# Substitutions in a minibinder against CheX

The site on chemotaxis protein CheX from Synergistales combines an exposed strand edge, hydrophobic side chains and several charged groups. A binder must satisfy the strand's backbone hydrogen bonds and cover the nonpolar surface without stripping water from charges it cannot pair.

Target sequence: MSEDKKALVMQAICDGFLSIAKDLGERDFSPQSDDQPIGQDKIAVILSMISEDESMRGRFLFEGDAAQIKDLAEGMNGETLSDRAEVFFSVGEFANMVCGKAVTVVNNAYKGTNFRLTPPAIFSGTNMEITTPSVQSTELKYSGPVGLVRIDVGFEGV

Starting binder, 64 residues: MWYEYTINSTKDPETGETTYEVIERRFDPDAPELLDVLSEVTVTEDELRELLEDFIRRADDDLQ

This is the structural model for those sequences.
């Protein structure tokens, strides 16, 4: 039962990422077949998806080369961004849109689940390693126009 | 309110050990250009892992 919900969330995130990046961010991403890592200068965003009864608690991680995250944020805004805060706000909103669309799909298909999102937390820096601790997760890697990104989704418990 | 964390590493050339400077900032998504620095600490890799888990757990308590 919960495996079906997890699978639907994952599928909806994958589809939502590509479509929202294309439609709102004006950027095309394609699956990365190479095992090439994200560079040293990174930006990441984490948020959680928590069911109404708190029996399911998922985490969404979106991480990429800082240049690629900035490029996506500029696509979303239709202009060059000179302020780091505008980049951080844009990537947080991107995560909200991707996860918001995904949880709406699940909440419609499985009435009573009613996933809600936490506010995004944004991480930036060099040589940092961000993981989704205490969850079993699935990683998807993508190539964008100017760099790499990855999505990592996992659920606690059950 | 959203939170941003800047993490910068420094490697000791003598020992090869890495430390991380972590700067915690708060910003209002309605005025994202306004960032307030809340804290700045320097930690080891193990301490960084624990610190990030704490940040994520605090965010989990703040449902939208």
């Amino acid at each position: 039962m919960s495996e079906d919900k997890k699978a639907l969330v994952m599928q909806a995130i994958c589809d939502g990422f590509l479509s929202i990046a294309k439609d709102l961010g004006e950027r095309d991403f394609s699956p990365q077949s190479d095992d090439q890592p994200i560079g040293q200068d990174k930006i990441a965003v984490i948020l959680s998806m928590i069911s109404e009864d708190e029996s399911m608690r998922g985490r969404f991680l979106f991480e990429g080369d800082a240049a690629q995250i900035k490029d996506l944020a500029e696509g979303m805004n239709g202009e060059t961004l000179s302020d780091r805060a505008e980049v951080f706000f844009s990537v947080g909103e991107f995560a909200n849109m991707v996860c918001g669309k995904a949880v709406t799909v699940v909440n419609n298909a499985y009435k009573g689940t009613n996933f809600r999102l936490t506010p995004p937390a944004i991480f930036s820096g060099t040589n940092m390693e961000i993981t989704t601790p205490s969850v079993q997760s699935t990683e998807l890697k993508y190539s964008g126009p100017v760099g790499l990104v990855r999505i990592d989704v996992g659920f606690e418990g059950v | 309110m959203w939170y941003e964390y800047t993490i910068n590493s420094t490697k000791d050339p003598e020992t090869g050990e890495t430390t991380y400077e972590v700067i915690e900032r708060r910003f209002d998504p309605d005025a994202p250009e306004l960032l307030d620095v809340l804290s700045e600490v320097t930690v080891t890799e193990d301490e960084l892992r624990e610190l990030l888990e704490d940040f994520i757990r605090r965010a989990d308590d703040d449902l939208q």

Nothing here was made or assayed; all structures and binding outcomes were computed.

In the starting model, the binder's first strand paired with the target strand around I122 and S124. Binder W2 lay against a target helix, while the binder's own helix and tail reached toward target I46, R59 and P119. Each mutant was compared with its parent, the best design up to that point. Substitutions always refer to the binder.

## 1. Y3N and E4V

In the binder's first strand, Y3 hydrogen-bonded through its backbone to target I122, while E4 touched target F88 and I122 and hydrogen-bonded to S124. For Y3N with E4V, predicted binding was higher, and this mutant became the parent.

N3 kept the backbone bond. V4 lost the bond to target S124 but stayed against F88 and I122. A strand-favoring hydrocarbon plausibly suited those nonpolar neighbors better than a carboxylate, although the two substitutions were not separated.

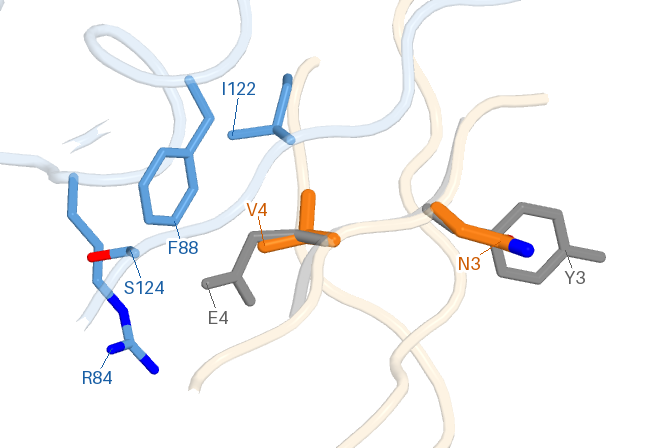
E4V and Y3N near target R84, F88, I122 and S124, with old side chains gray, new ones orange and target residues blue. In every panel, a dashed line is a polar contact in that particular model; the discussion ignores those that don't recur across predictions.

## 2. S9I and L34M

Binder S9, in the first strand, hydrogen-bonded to the backbone of target N127; L34, in the third, touched target R84 and F88. Carrying both substitutions, the binder was predicted to bind far more weakly than the parent.

I9 lay against target N127 and formed backbone hydrogen bonds with T126 and N127, while M34 had no persistent target contact. Replacing a small hydroxyl with a bulky hydrocarbon beside a polar loop may have been costly, but this pair alone could not locate the fault.

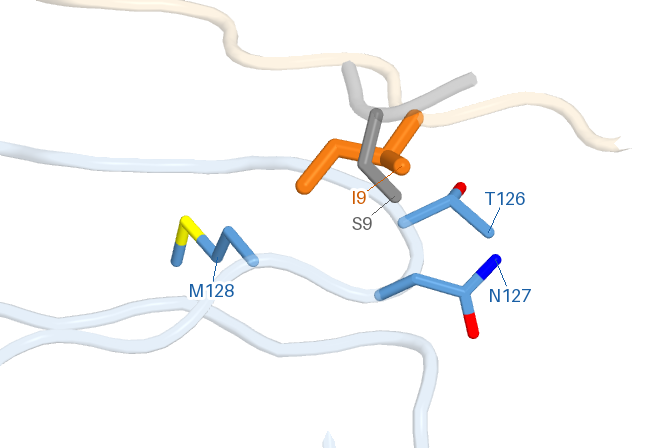
S9I beside target T126, N127 and M128.

## 3. L34M

Here only binder L34, the neighbor of target R84 and F88, was replaced. Per the model, L34M probably enhanced recognition of the target, and it was carried forward.

M34 touched target F88 but no longer R84. Flexible methionine can fit against an aromatic ring, yet leucine had also reached that ring, so the contacts did not explain the gain. The result pointed to S9I, alone or in combination, as the liability in mutant 2.

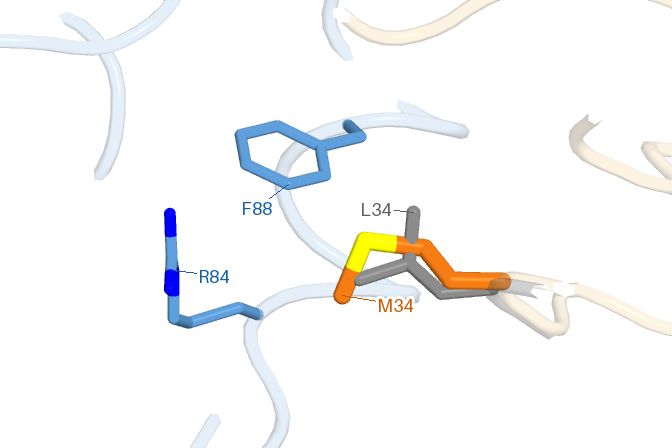
L34M beside target R84 and F88.

## 4. V4I and Y5F

On the pairing strand, binder V4 touched target F88 and I122. Y5 rested against target F123 and made backbone bonds to I122 and S124. The V4I/Y5F variant had lower predicted affinity than the parent, which was retained.

Both new residues preserved these contacts, but binder F27 lost target A85 and F88, and Y20 lost N127. The larger isoleucine or the missing hydroxyl may have shifted the sheet.

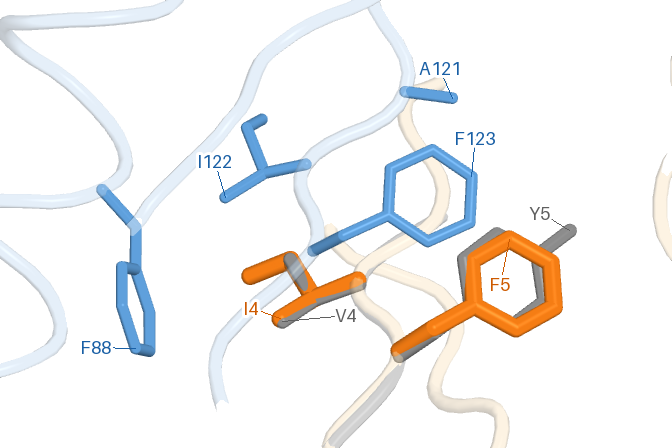
Y5F and V4I with target F88, A121, I122 and F123.

## 5. D62K

Binder D62, in the C-terminal tail, lay against target P119. For D62K, computed binding was lower.

K62 still touched P119, and no other contact changed to account for the loss. One possibility was that a positive charge sat poorly near a target surface bearing R57, R59 and R116.

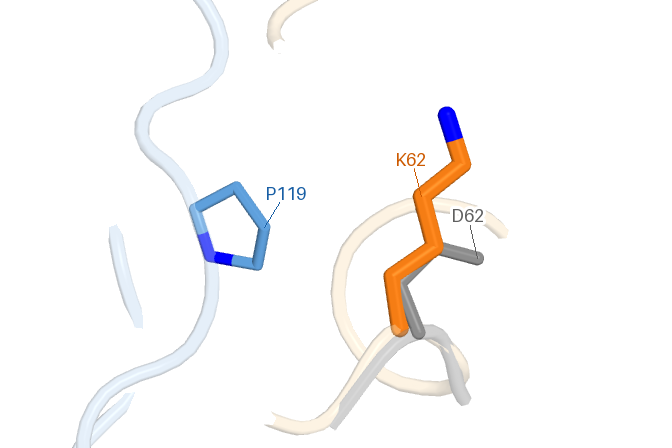
D62K beside target P119.

## 6. P32V and A59Q

Binder P32, in the third strand, touched target A85 and F89, while A59, in the helix, only grazed target T118. With P32V and A59Q, the binder improved on the parent in predicted binding, and both were kept.

V32 added a contact with target E86. Q59 reached target I46 and A121 and hydrogen-bonded to the I46 backbone. Valine generally suits a strand better than proline, and glutamine could span a gap that alanine left open; either or both may have helped.

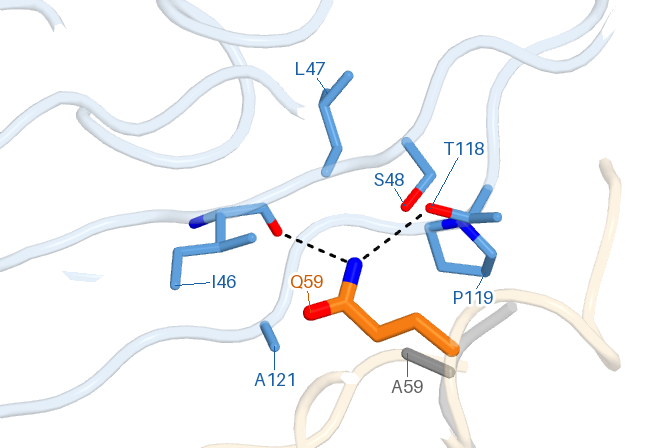
A59Q among target I46, L47, S48, T118, P119 and A121.

## 7. N3V and I7Y

In the first strand, binder N3 and I7 made backbone bonds to target I122 and S124, respectively, and I7 also touched M128. The model indicated that N3V with I7Y probably impaired recognition.

The backbone bonds survived, and Y7 spread across target S124, G125, T126 and M128. However, binder I56 lost target F123, and L63 lost R116. Accommodating the ring may have disturbed the helix and tail, though N3V could also have been responsible.

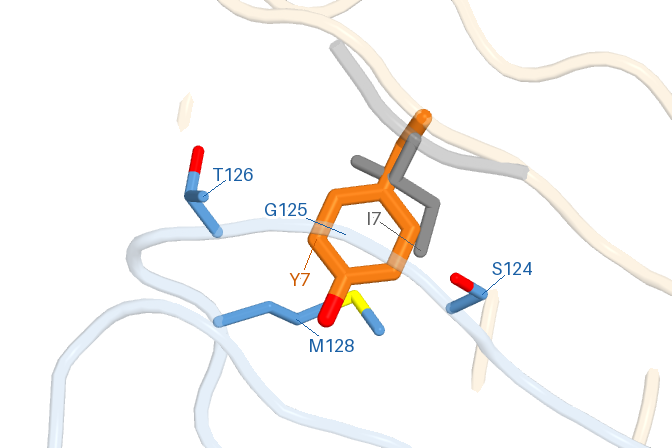
I7Y against target S124, G125, T126 and M128.

## 8. E21R

Binder E21, in the second strand, made no lasting contact with the target. Predicted affinity for the E21R variant was similar to the parent's, so the parent stayed.

R21 did not engage the target either, which probably explained why reversing the charge mattered so little.

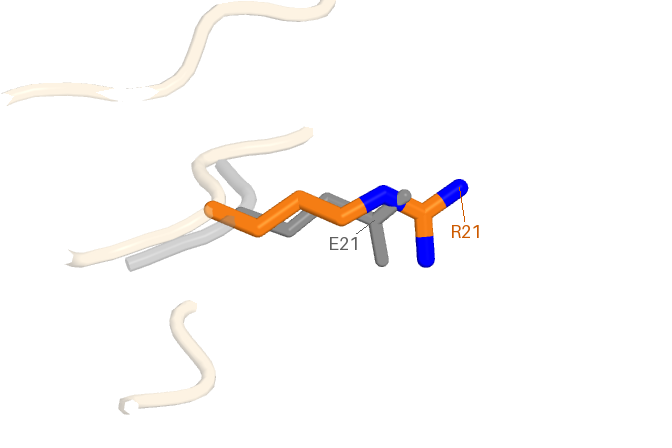
E21R, with no target residue close enough to draw.

## 9. E21R and M34L

The substitution at binder E21, away from the interface, was combined with a return to leucine at M34, which touched target F88. For this pair, modelled binding held steady, and neither was adopted.

R21 remained free, while L34 touched target R84 and F88. Methionine's earlier advantage was not evident in this background, suggesting that either hydrophobic side chain could serve.

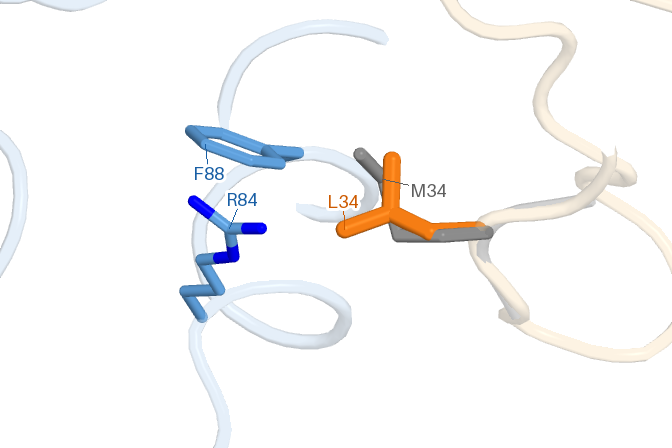
M34L beside target R84 and F88.

## 10. T19I and M34L

Binder T19, in the second strand, had no regular target partner; M34 sat against target F88. Carrying T19I and M34L, the binder was essentially unchanged in predicted binding, and the parent stood.

I19 found no partner, and L34 again reached target R84 and F88. The added hydrophobicity at position 19 apparently had nothing on the target to cover.

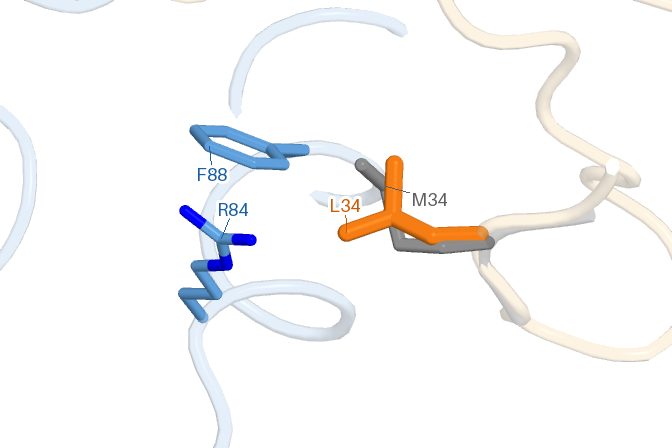
M34L in the T19I background, with target R84 and F88.

## 11. M1Y and N3D

At the binder's N-terminus, M1 brushed target P119, and N3 made its backbone bond to target I122. According to the model, M1Y with N3D probably weakened recognition.

Y1 remained marginal to the interface and D3 kept the bond, so the contacts offered no explanation. Aspartate's poor strand propensity or new charge may have contributed, but its effect was not isolated.

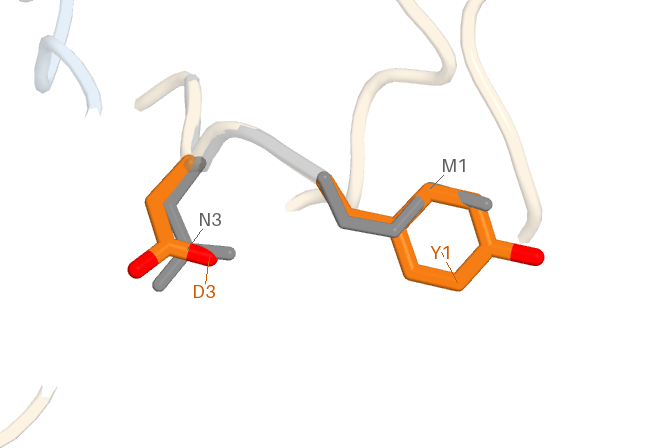
N3D and M1Y, with no target residue close enough to draw.

## 12. T42I

Binder T42, in the fourth strand, lay outside the interface. The T42I variant roughly matched the parent in computed affinity and was not adopted.

I42 also stayed clear of the target. Both residues are β-branched, so the strand probably accommodated the exchange easily.

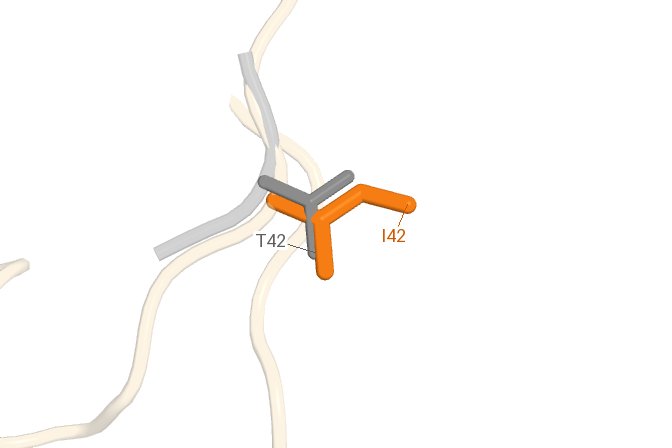
T42I, with no target residue within drawing range.

## 13. I23V

Binder I23, in the second strand, had no consistent target contact. For I23V, predicted binding stayed level, leaving the parent in place.

V23 likewise made none. Binder R25 no longer sat close to the like-charged target R84, but any relief of repulsion seemed too small to matter.

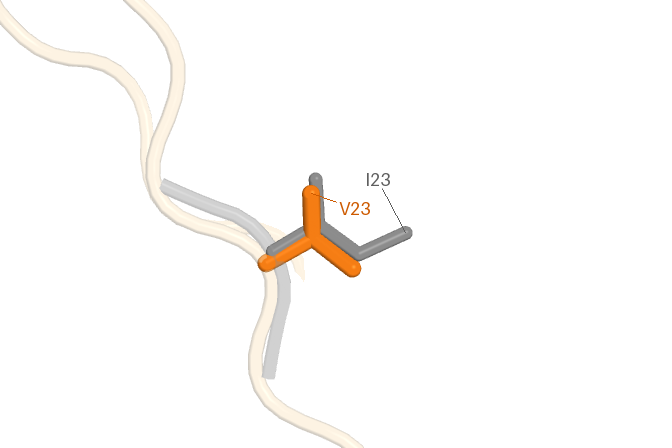
I23V, with no target residue near enough to show.

## 14. Y5K and I56G

Binder Y5 paired with the target strand and touched F123, while I56, in the helix, contacted target I46, R59, F123 and P133. With Y5K and I56G, the binder was severely impaired in predicted binding relative to the parent.

K5 kept the backbone bonds and still reached target F123, but G56 lost all of isoleucine's contacts. The pair probably hollowed out a hydrophobic cluster while placing a charge beside it. Glycine may also have destabilized the helix.

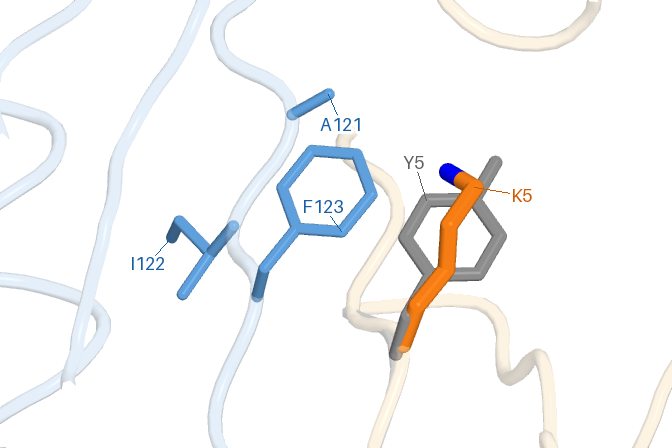
Y5K beside target A121, I122 and F123.

## 15. Y5R and P29L

Binder Y5, against target F123, was replaced together with P29, a loop residue against target F89. Per the model, Y5R with P29L probably impaired recognition by a large margin.

R5 and L29 retained their predecessors' contacts, but binder I56 lost target F123. As in mutant 14, a cation in place of the aromatic ring may have disrupted this nonpolar cluster. Losing proline's restraint on the loop remained another explanation.

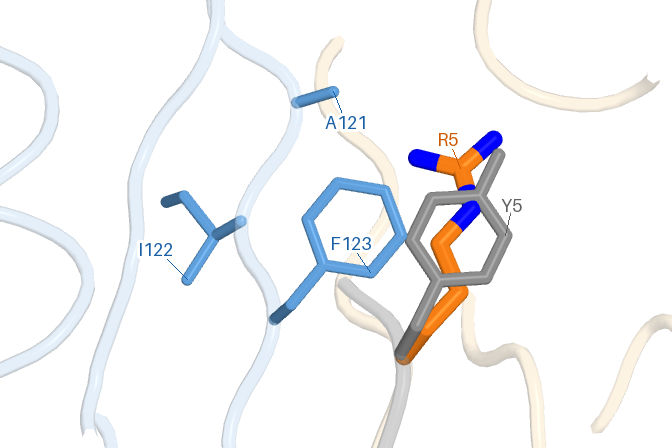
Y5R beside target A121, I122 and F123.

## 16. D60G and D62Q

Binder D60, in the helix, formed salt bridges with target R57 and R59, hydrogen-bonded to S48, touched I50 and lay near the like-charged E156. Binder D62 touched target P119. The D60G/D62Q variant had about the same predicted affinity as the parent and did not replace it.

G60 only skimmed target I50, R57 and T118, while Q62 kept P119. Binder R57 gained a salt bridge with target E156. That new pair, with less repulsion and no carboxylate to desolvate, may have offset the lost bonds.

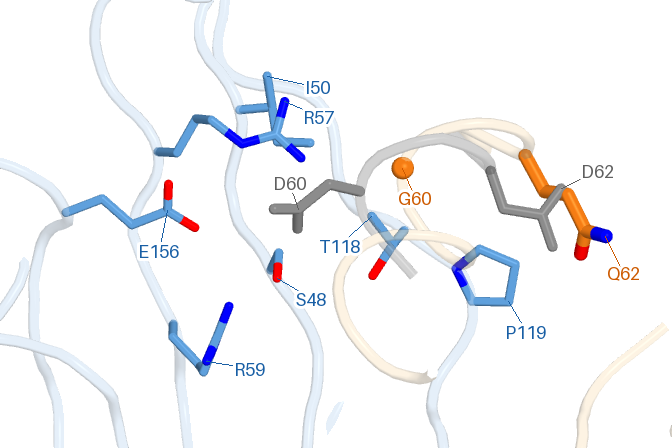
D60G and D62Q near target S48, I50, R57, R59, T118, P119 and E156.

## 17. N8D

Binder N8 belonged to the pairing strand but did not reliably touch the target. For N8D, expected binding was about the same, and the parent was retained.

D8 also lacked a target partner, so its charge probably remained solvated. Binder Q59 lost contact with target A121 without evident cost.

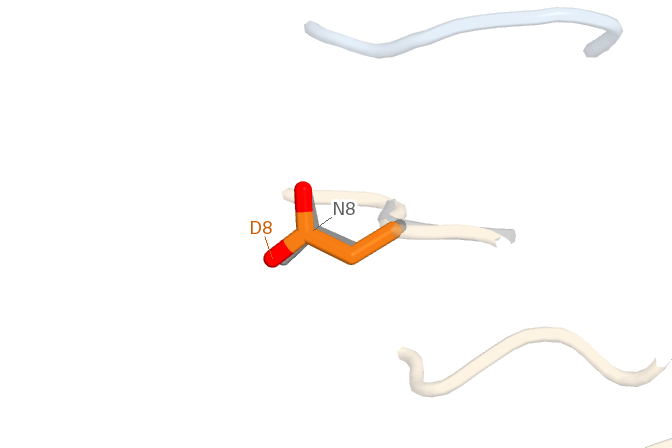
N8D, with no target residue close enough to draw.

## 18. F27L

Binder F27, in the second strand, rested on target A85 and F89. Carrying F27L, the binder showed little change in predicted binding, and the substitution was not kept.

L27 covered the same residues and also reached target F88. This helical patch apparently accepted an aliphatic side chain as readily as an aromatic one.

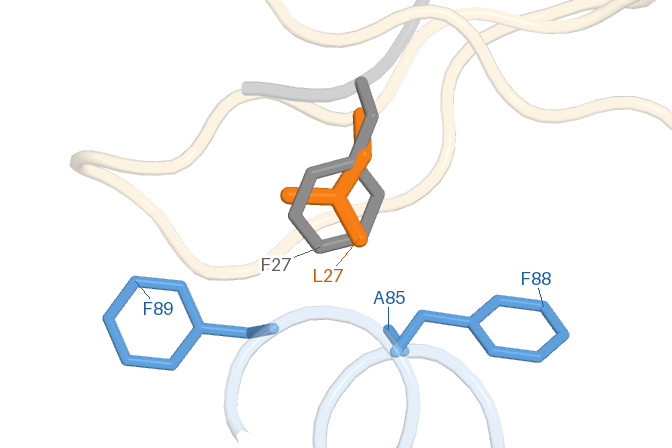
F27L against target A85, F88 and F89.

## The resulting design and what CheX favors

The best design was mutant 6, carrying Y3N, E4V, P32V, L34M and A59Q. Its interface was modelled with confidence, and its predicted binding was far better than that of the starting binder.

Final sequence: MWNVYTINSTKDPETGETTYEVIERRFDPDAVEMLDVLSEVTVTEDELRELLEDFIRRQDDDLQ

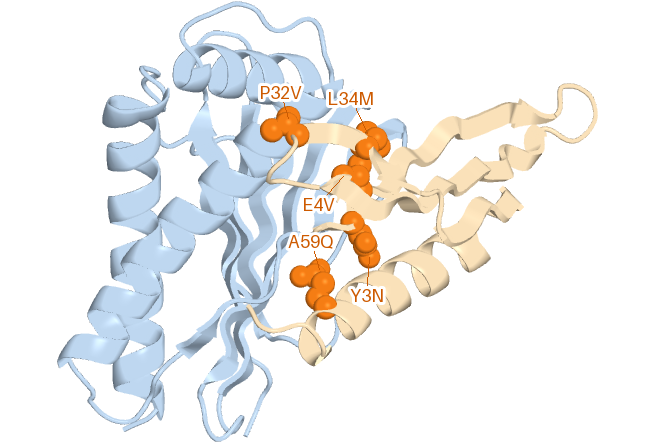
The final complex, with the target pale blue, the binder pale orange and side chains that differ from the start as orange spheres.

The predictions favored a binder strand paired with target I122 and S124 through the backbone of positions 3, 5 and 7, with hydrophobic side chains on either side. On one side, binder V4 covered target F88 and I122, while positions 27, 29, 32 and 34 met the helix bearing A85, F88 and F89. Leucine was an acceptable alternative at 27 and 34. On the other side, binder Y5 and I56 met target F123, and Q59 supplied a long, neutral side chain that bonded to the target I46 backbone. Binder W2, L52, L63 and Q64 also contributed contacts but were never varied.

The predictions argued for keeping a small polar residue at binder position 9 and avoiding lysine at 62. They argued strongly against mutants combining a cation at 5 with glycine at 56 or leucine at 29, although those substitutions were not separated. Changes at binder positions 8, 19, 21, 23 and 42 made little difference, and the D60 salt bridges were dispensable alongside D62Q. Overall, the models favored nonpolar coverage around an intact strand pairing, and additional contacts alone did not ensure stronger predicted binding.